Biochemist: The target is a bacterial stress-response A/B barrel domain-containing protein: MMKHIFIGKTYQGKTEAELSAVVDILRNLPTIFPWLKAFSVEKTLDWSETQAVVLIAEFDSREDWERYMHDPEHLALGEKIKDIIDLSCMSVVQTIA

The starting binder is a nanobody, numbered sequentially along its chain: QLQLVESGGGLVQPGGSLRLSCEASGFTSDLSLEGWYRQAPGKQRELVAFIIYENITDYADSVKGRFTISRDNAKNTVYLQMNSLRPEDTAIYYCAKKFLGYYDDPSPNQIYWGKGTPVTVSS

Here is the predicted structure of the unmutated complex.
Amino acid sequence: MMKHIFIGKTYQGKTEAELSAVVDILRNLPTIFPWLKAFSVEKTLDWSETQAVVLIAEFDSREDWERYMHDPEHLALGEKIKDIIDLSCMSVVQTIA
Amino acid sequence: QLQLVESGGGLVQPGGSLRLSCEASGFTSDLSLEGWYRQAPGKQRELVAFIIYENITDYADSVKGRFTISRDNAKNTVYLQMNSLRPEDTAIYYCAKKFLGYYDDPSPNQIYWGKGTPVTVSS
């Protein structure tokens, strides 16, 4: 099982409503990618330090994760969120259990 | 052993154009964020433009409409087309790459830098 973890900070001055709009976009991903095994998207709690979204997705295999990462709908995702999320400083990590 | 080599810098008059190239050799992956940064004397390095997955682009406000980032996958090369150059664009330009997907080296979230290519815009 592979976990994919994305942490995306907003640009300075973005509102909770704007961040919630990003969360709504990302929460639609399991509808698009039915091979996801588990999925969560949440906002960070301590906005005085970090205003961000955290996405955690689980896959049965590295192959399923690569399938997700190279899917055209995933590749287009950045265009939908880049005005709110500063993609130049995003964190993207994977773990295996 | 990822290596990034910039080229295309030089001296140019205001209003002129330059095209910077950044060729990557060694391990590469299309799951990456690639970009151009610049550092003027006495200033901190700043982001100029980036490209993700070969098609998602963004730019610093100071260069929007004048600079274009692009990628040639066959050559594993990222370009920065710089038009309508101004004296304030004078800096050393660095290309950078960060991998977004990972099982092996290089590590995700580590930024790999080129050596830099100087650009001078003056009459």

Structural biologist: Nothing here is measured; all structures and effects on binding are computed predictions.

Biochemist: Binder I52, in CDR2, rests against target L87. Is I52->L likely to strengthen binding?

Structural biologist: Yes, likely, and this variant becomes the current lead. Leucine meets target M90 instead, while binder L100 loses a backbone hydrogen bond to target Q94. Branching farther from the backbone may suit this hydrophobic patch.

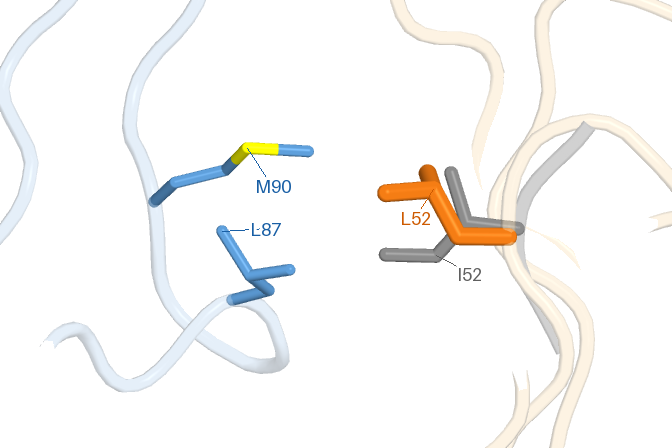
I52->L beside target L87 and M90, with the old side chain gray, the new one orange and target residues blue. Here and below, any dashes link polar atoms that lie close in one sampled model; only those that persist from model to model count as bonds in the text.

Biochemist: With that leucine against target M90, is the L52->H variant going to bind worse?

Structural biologist: Yes, far worse by prediction, so leucine stays. No reliable bound arrangement emerges, but a polar ring plausibly suits these greasy neighbours poorly.

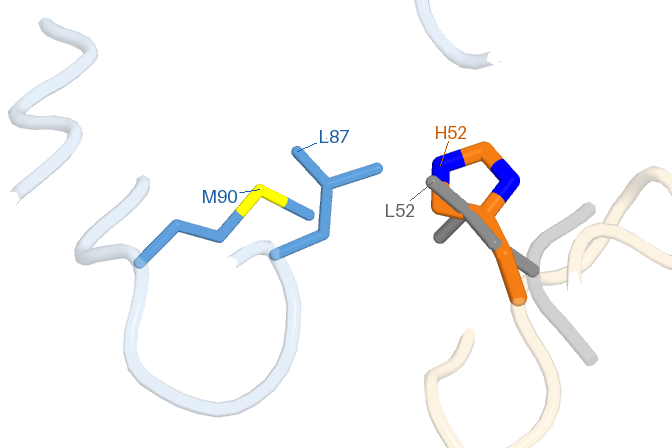
L52->H beside target L87 and M90.

Biochemist: Binder T57 makes a backbone hydrogen bond to target K82. What is the impact of T57->W?

Structural biologist: Predicted binding strength decreases. The backbone bond survives, so the contacts don't explain the loss.

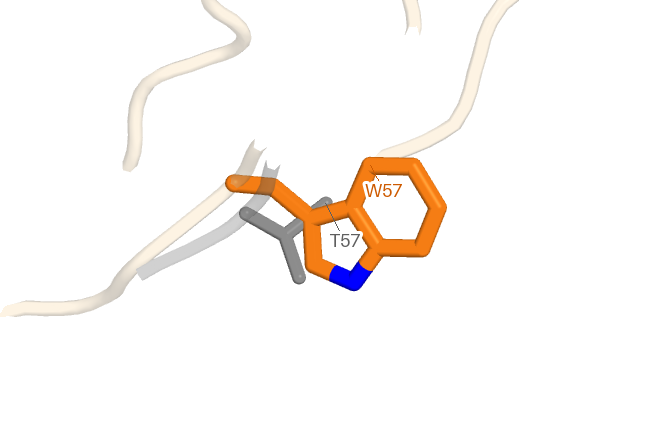
T57->W, with no target residue near enough to draw.

Biochemist: In CDR3, Y102 makes backbone hydrogen bonds to target R62 and Q94. Is Y102->P likely to hurt?

Structural biologist: No, the interaction probably stays the same, and tyrosine remains. Proline keeps only the R62 bond but lies against target R62, W65 and Q94. Binder L100 regains its bond to Q94, perhaps compensating.

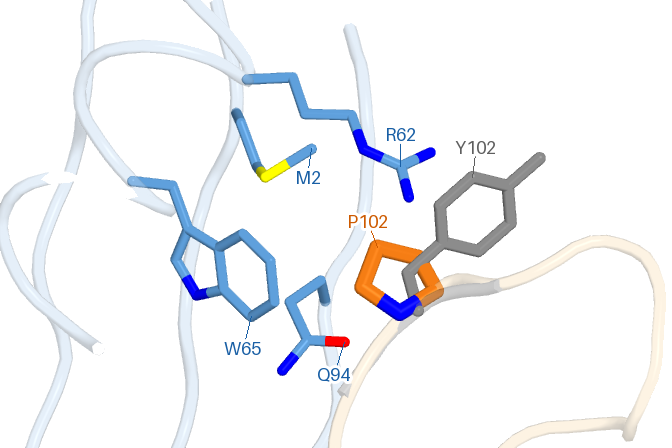
Y102->P with target M2, R62, W65 and Q94.

Biochemist: Binder N55 only grazes target L75. Is N55->M likely to strengthen binding?

Structural biologist: No, it's probably neutral and isn't kept. Methionine settles against L75, and binder Y102 and Y103 gain contacts, apparently without net benefit.

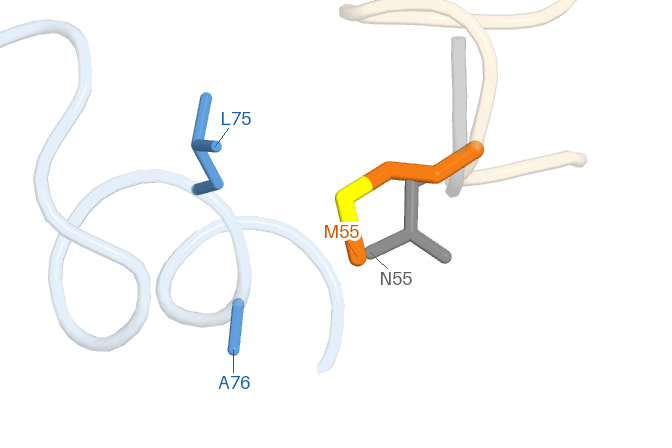
N55->M near target L75 and A76.

Biochemist: Binder I56 sits against A76, G78 and E79 on a target helix. Will the I56->V variant bind worse?

Structural biologist: No, it's predicted to bind better and becomes the current lead. Valine keeps all three contacts, and binder N55 gains a hydrogen bond to target L75's backbone, though binder L100 leaves target M90. The smaller side chain may let CDR2 sit more snugly.

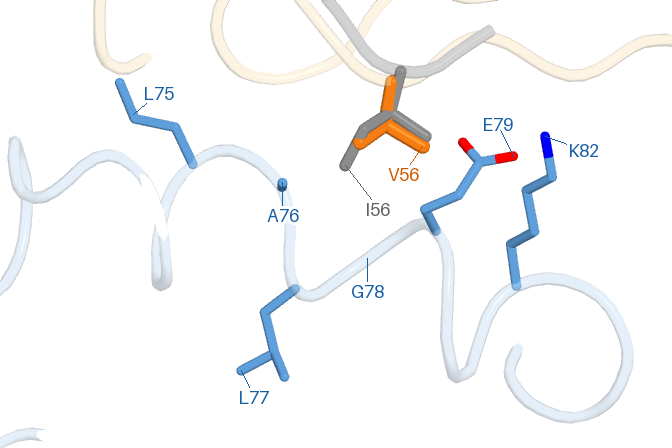
I56->V with target L75 through E79, and K82.

Biochemist: Binder D58 touches target K82 but lies near target D83, another negative charge. How does D58->F affect binding?

Structural biologist: Modelled binding strength decreases. Phenylalanine contacts target Y11 instead, and binder L33 loses target S88. Giving up an acid beside the lysine may cost more than relieving the repulsion gains.

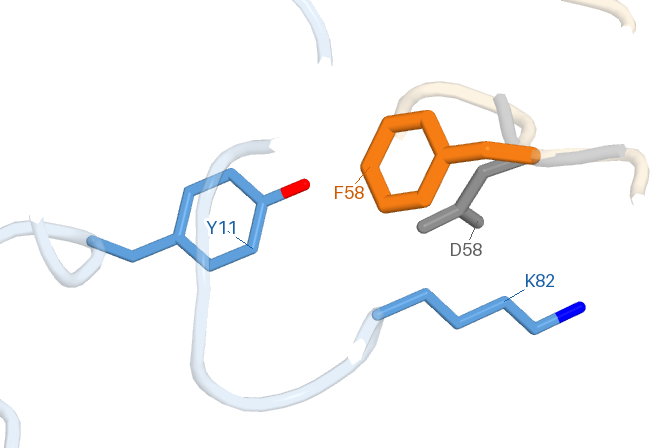
D58->F with target Y11 and K82.

Biochemist: Binder Y103 just brushes target R62. Is Y103->G likely to hurt the interaction?

Structural biologist: No, it probably stays the same, as does the current lead. Glycine also brushes R62, suggesting the ring contributes little.

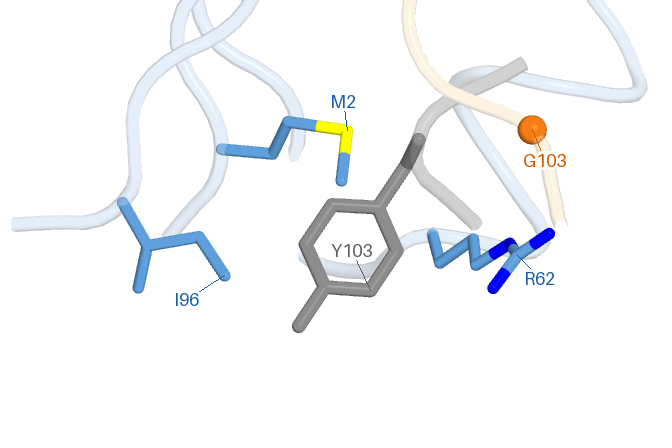
Y103->G with target M2, R62 and I96.

Biochemist: Binder N55 now hydrogen-bonds to target L75's backbone. Is N55->D likely to strengthen binding?

Structural biologist: No, it probably weakens it. That bond disappears, as does binder V56's contact with target A76. Since methionine is tolerated in an earlier lead, the new negative charge may matter more than the missing amide.

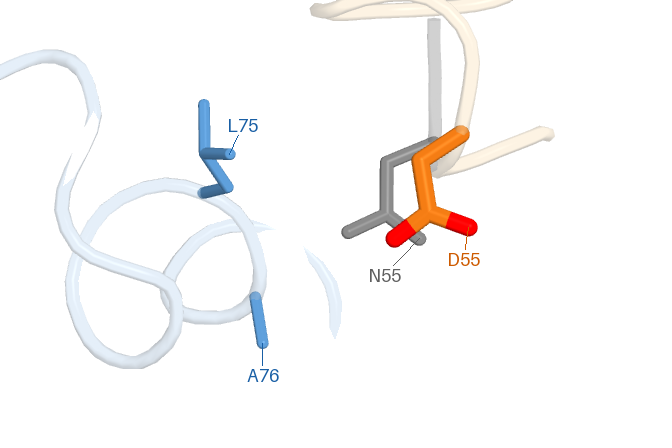
N55->D near target L75 and A76.

Biochemist: In CDR1, L31 leans on target M69 and H70. Is the L31->I variant going to bind worse?

Structural biologist: Yes, worse, as computed. Isoleucine keeps both contacts and adds target W65, but CDR2 loses its hydrogen bond to target L75 and its contact with A76. The altered shape may shift the binder unfavorably.

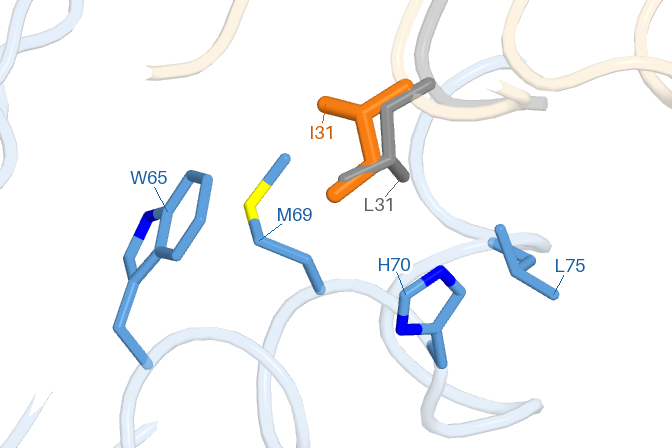
L31->I with target W65, M69, H70 and L75.

Biochemist: Binder G101 hardly reaches target W65 and Q94. What does G101->N do?

Structural biologist: Predicted binding strength is essentially unaffected, so glycine stays. Asparagine and binder Y103 both gain contact with W65, possibly offset by binder N55 losing its hydrogen bond.

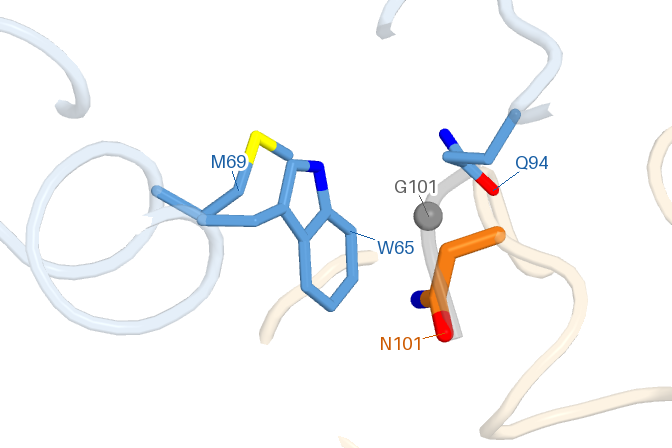
G101->N with target W65, M69 and Q94.

Biochemist: Binder L33 contacts S88 in a target loop. Is L33->Y likely to hurt?

Structural biologist: No, the interaction probably holds steady, and leucine remains. Tyrosine touches the same serine, so there seems to be room for a ring but no reward.

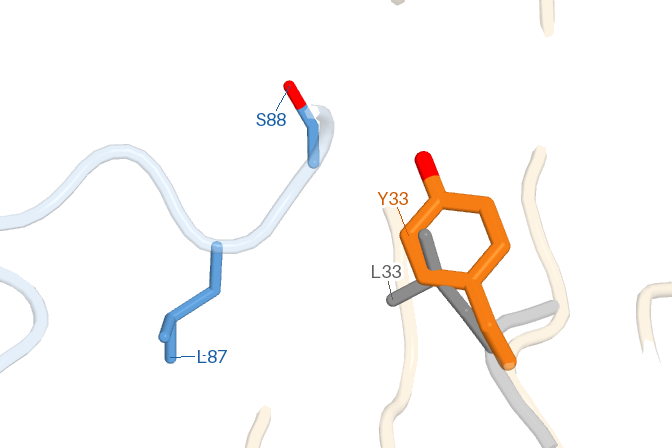
L33->Y beside target L87 and S88.

Biochemist: Binder Y53 lies against target H74 and L75. Is Y53->G likely to strengthen binding?

Structural biologist: No, it probably weakens it greatly. Glycine makes no lasting contact, and binder N55, V56 and D58 each lose an interaction, despite some new contacts forming. The ring likely supplies packing and steadies CDR2, which glycine would leave more flexible.

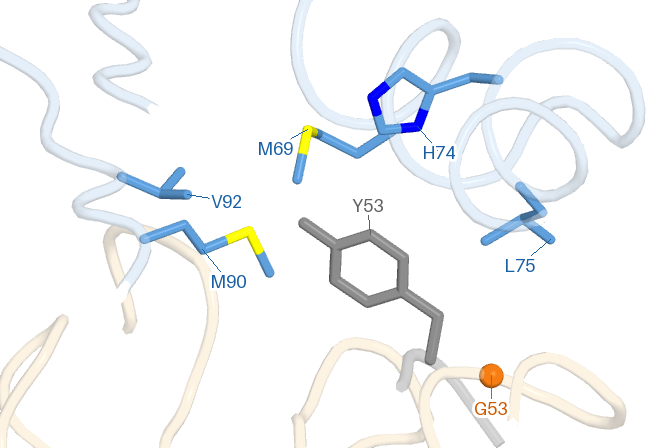
Y53->G with target M69, H74, L75, M90 and V92.

Biochemist: Back at binder L33, against target S88, will the L33->I variant bind worse?

Structural biologist: No, it's expected to bind about equally and isn't kept. Isoleucine only skims target L87 and S88, while binder L47 picks up S88, perhaps covering the loss.

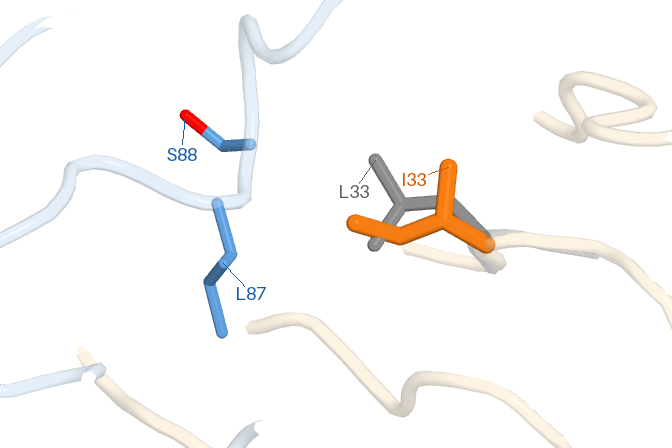
L33->I beside target L87 and S88.

Biochemist: Binder V56 nestles against target A76, G78 and E79. What is the impact of V56->S?

Structural biologist: Predicted binding strength decreases sharply. Serine touches and hydrogen-bonds to E79 but gives up A76 and G78. A polar bond, competing with water, apparently cannot replace nonpolar packing on this helix.

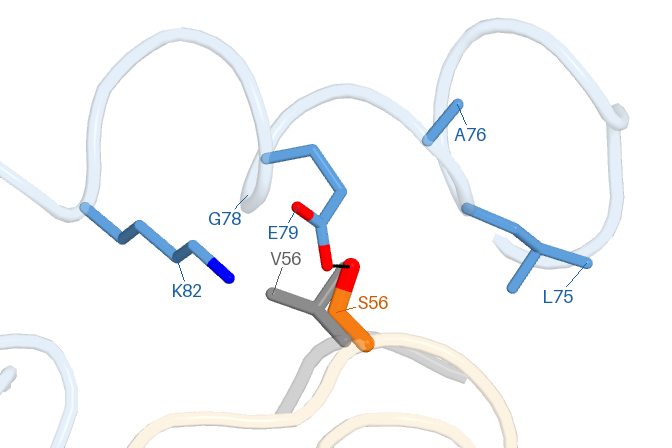
V56->S with target L75, A76, G78, E79 and K82.

Biochemist: Binder D30 hydrogen-bonds to target H70. Is D30->S likely to hurt?

Structural biologist: No, the interaction probably stays the same, and aspartate remains. Serine scarcely reaches H70, so that bond seems dispensable.

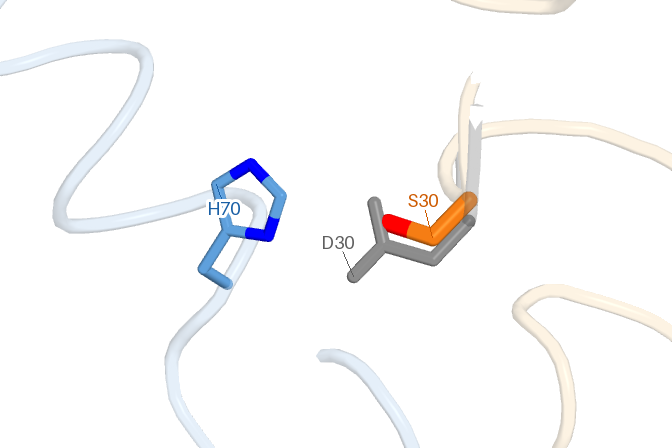
D30->S beside target H70.

Biochemist: In CDR3, P108 has no consistent target contact. Is P108->L likely to strengthen binding?

Structural biologist: Yes, likely, and this becomes the current lead. Leucine has no consistent contact either. Binder D30 gains target L75 and binder N55 gains target A76, while binder N55 and K98 lose hydrogen bonds and L100 leaves target V92. These contacts don't clearly explain the gain; an indirect effect on loop shape is possible.

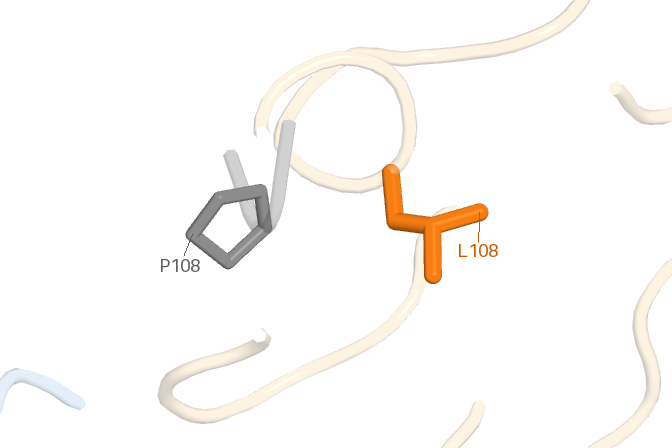
P108->L, with the old binder laid onto the new pose and no target residue near enough to draw.

Biochemist: Binder V56 still rests on target A76, G78 and E79. Is the V56->N variant going to bind worse?

Structural biologist: Yes, far worse in the predictions. Asparagine trades those contacts for a hydrogen bond to target L75's backbone. As with serine, a polar group seems a poor substitute for valine's packing.

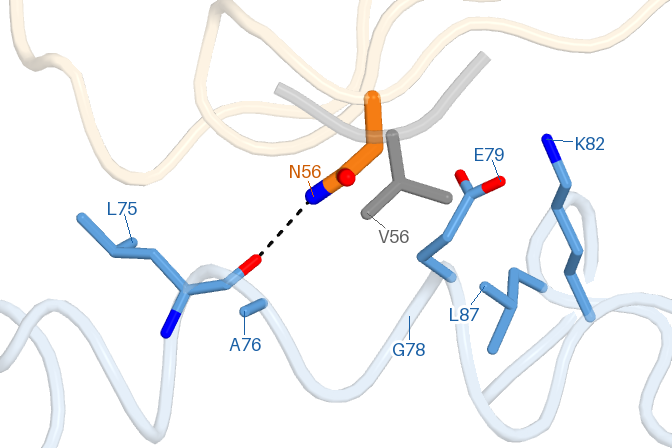
V56->N with target L75, A76, G78, E79, K82 and L87.

Biochemist: Binder L31 still touches target M69 and H70. How does L31->T affect binding?

Structural biologist: Computed binding strength is about unchanged, so leucine stays. Threonine keeps both contacts. It branches near the backbone as isoleucine does, so branching alone cannot explain isoleucine's loss; size or the different lead may matter.

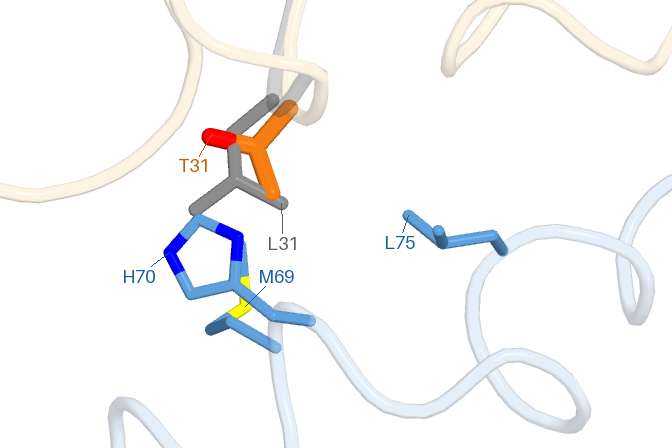
L31->T with target M69, H70 and L75.

Biochemist: Which design is best overall?

Structural biologist: The one carrying I52->L + I56->V + P108->L, predicted to bind far better than the start, with a confidently modelled interface: QLQLVESGGGLVQPGGSLRLSCEASGFTSDLSLEGWYRQAPGKQRELVAFILYENVTDYADSVKGRFTISRDNAKNTVYLQMNSLRPEDTAIYYCAKKFLGYYDDPSLNQIYWGKGTPVTVSS

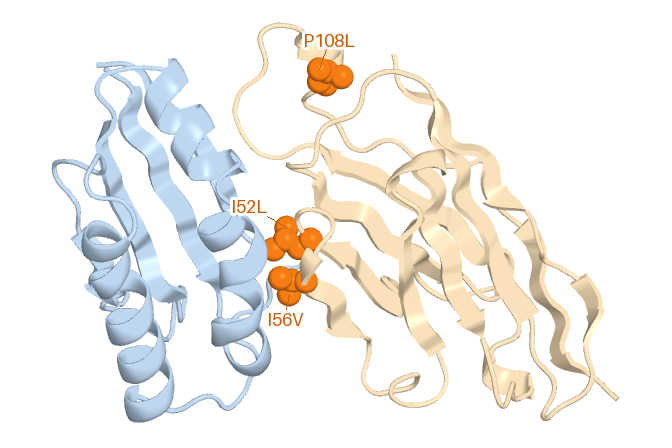
The final complex, with the target pale blue, the binder pale orange and side chains that differ from the start as orange spheres.

Biochemist: What does this target want from a binder?

Structural biologist: The predictions favor close, largely nonpolar packing by CDR2: leucine at 52 against target L87 and M90, tyrosine at 53 against target H74, L75 and M90, and a compact valine at 56 on target A76, G78 and E79. They also favor keeping binder T57 and D58, and leucine over proline at 108, away from direct contact.

Around that core, binder L31 meets target M69 and H70, and binder Y102 meets target R62 and Q94. Binder F50 covers target L87 and S88, and binder D104 forms a salt bridge with target R62, though no variant probes either. Binder positions 30, 33 and 101 to 103 tolerate the mutations tried, without gain.

The predictions argue most strongly against histidine at 52, glycine at 53 and polar side chains at 56, and also against isoleucine at 31, aspartate at 55, tryptophan at 57 and phenylalanine at 58.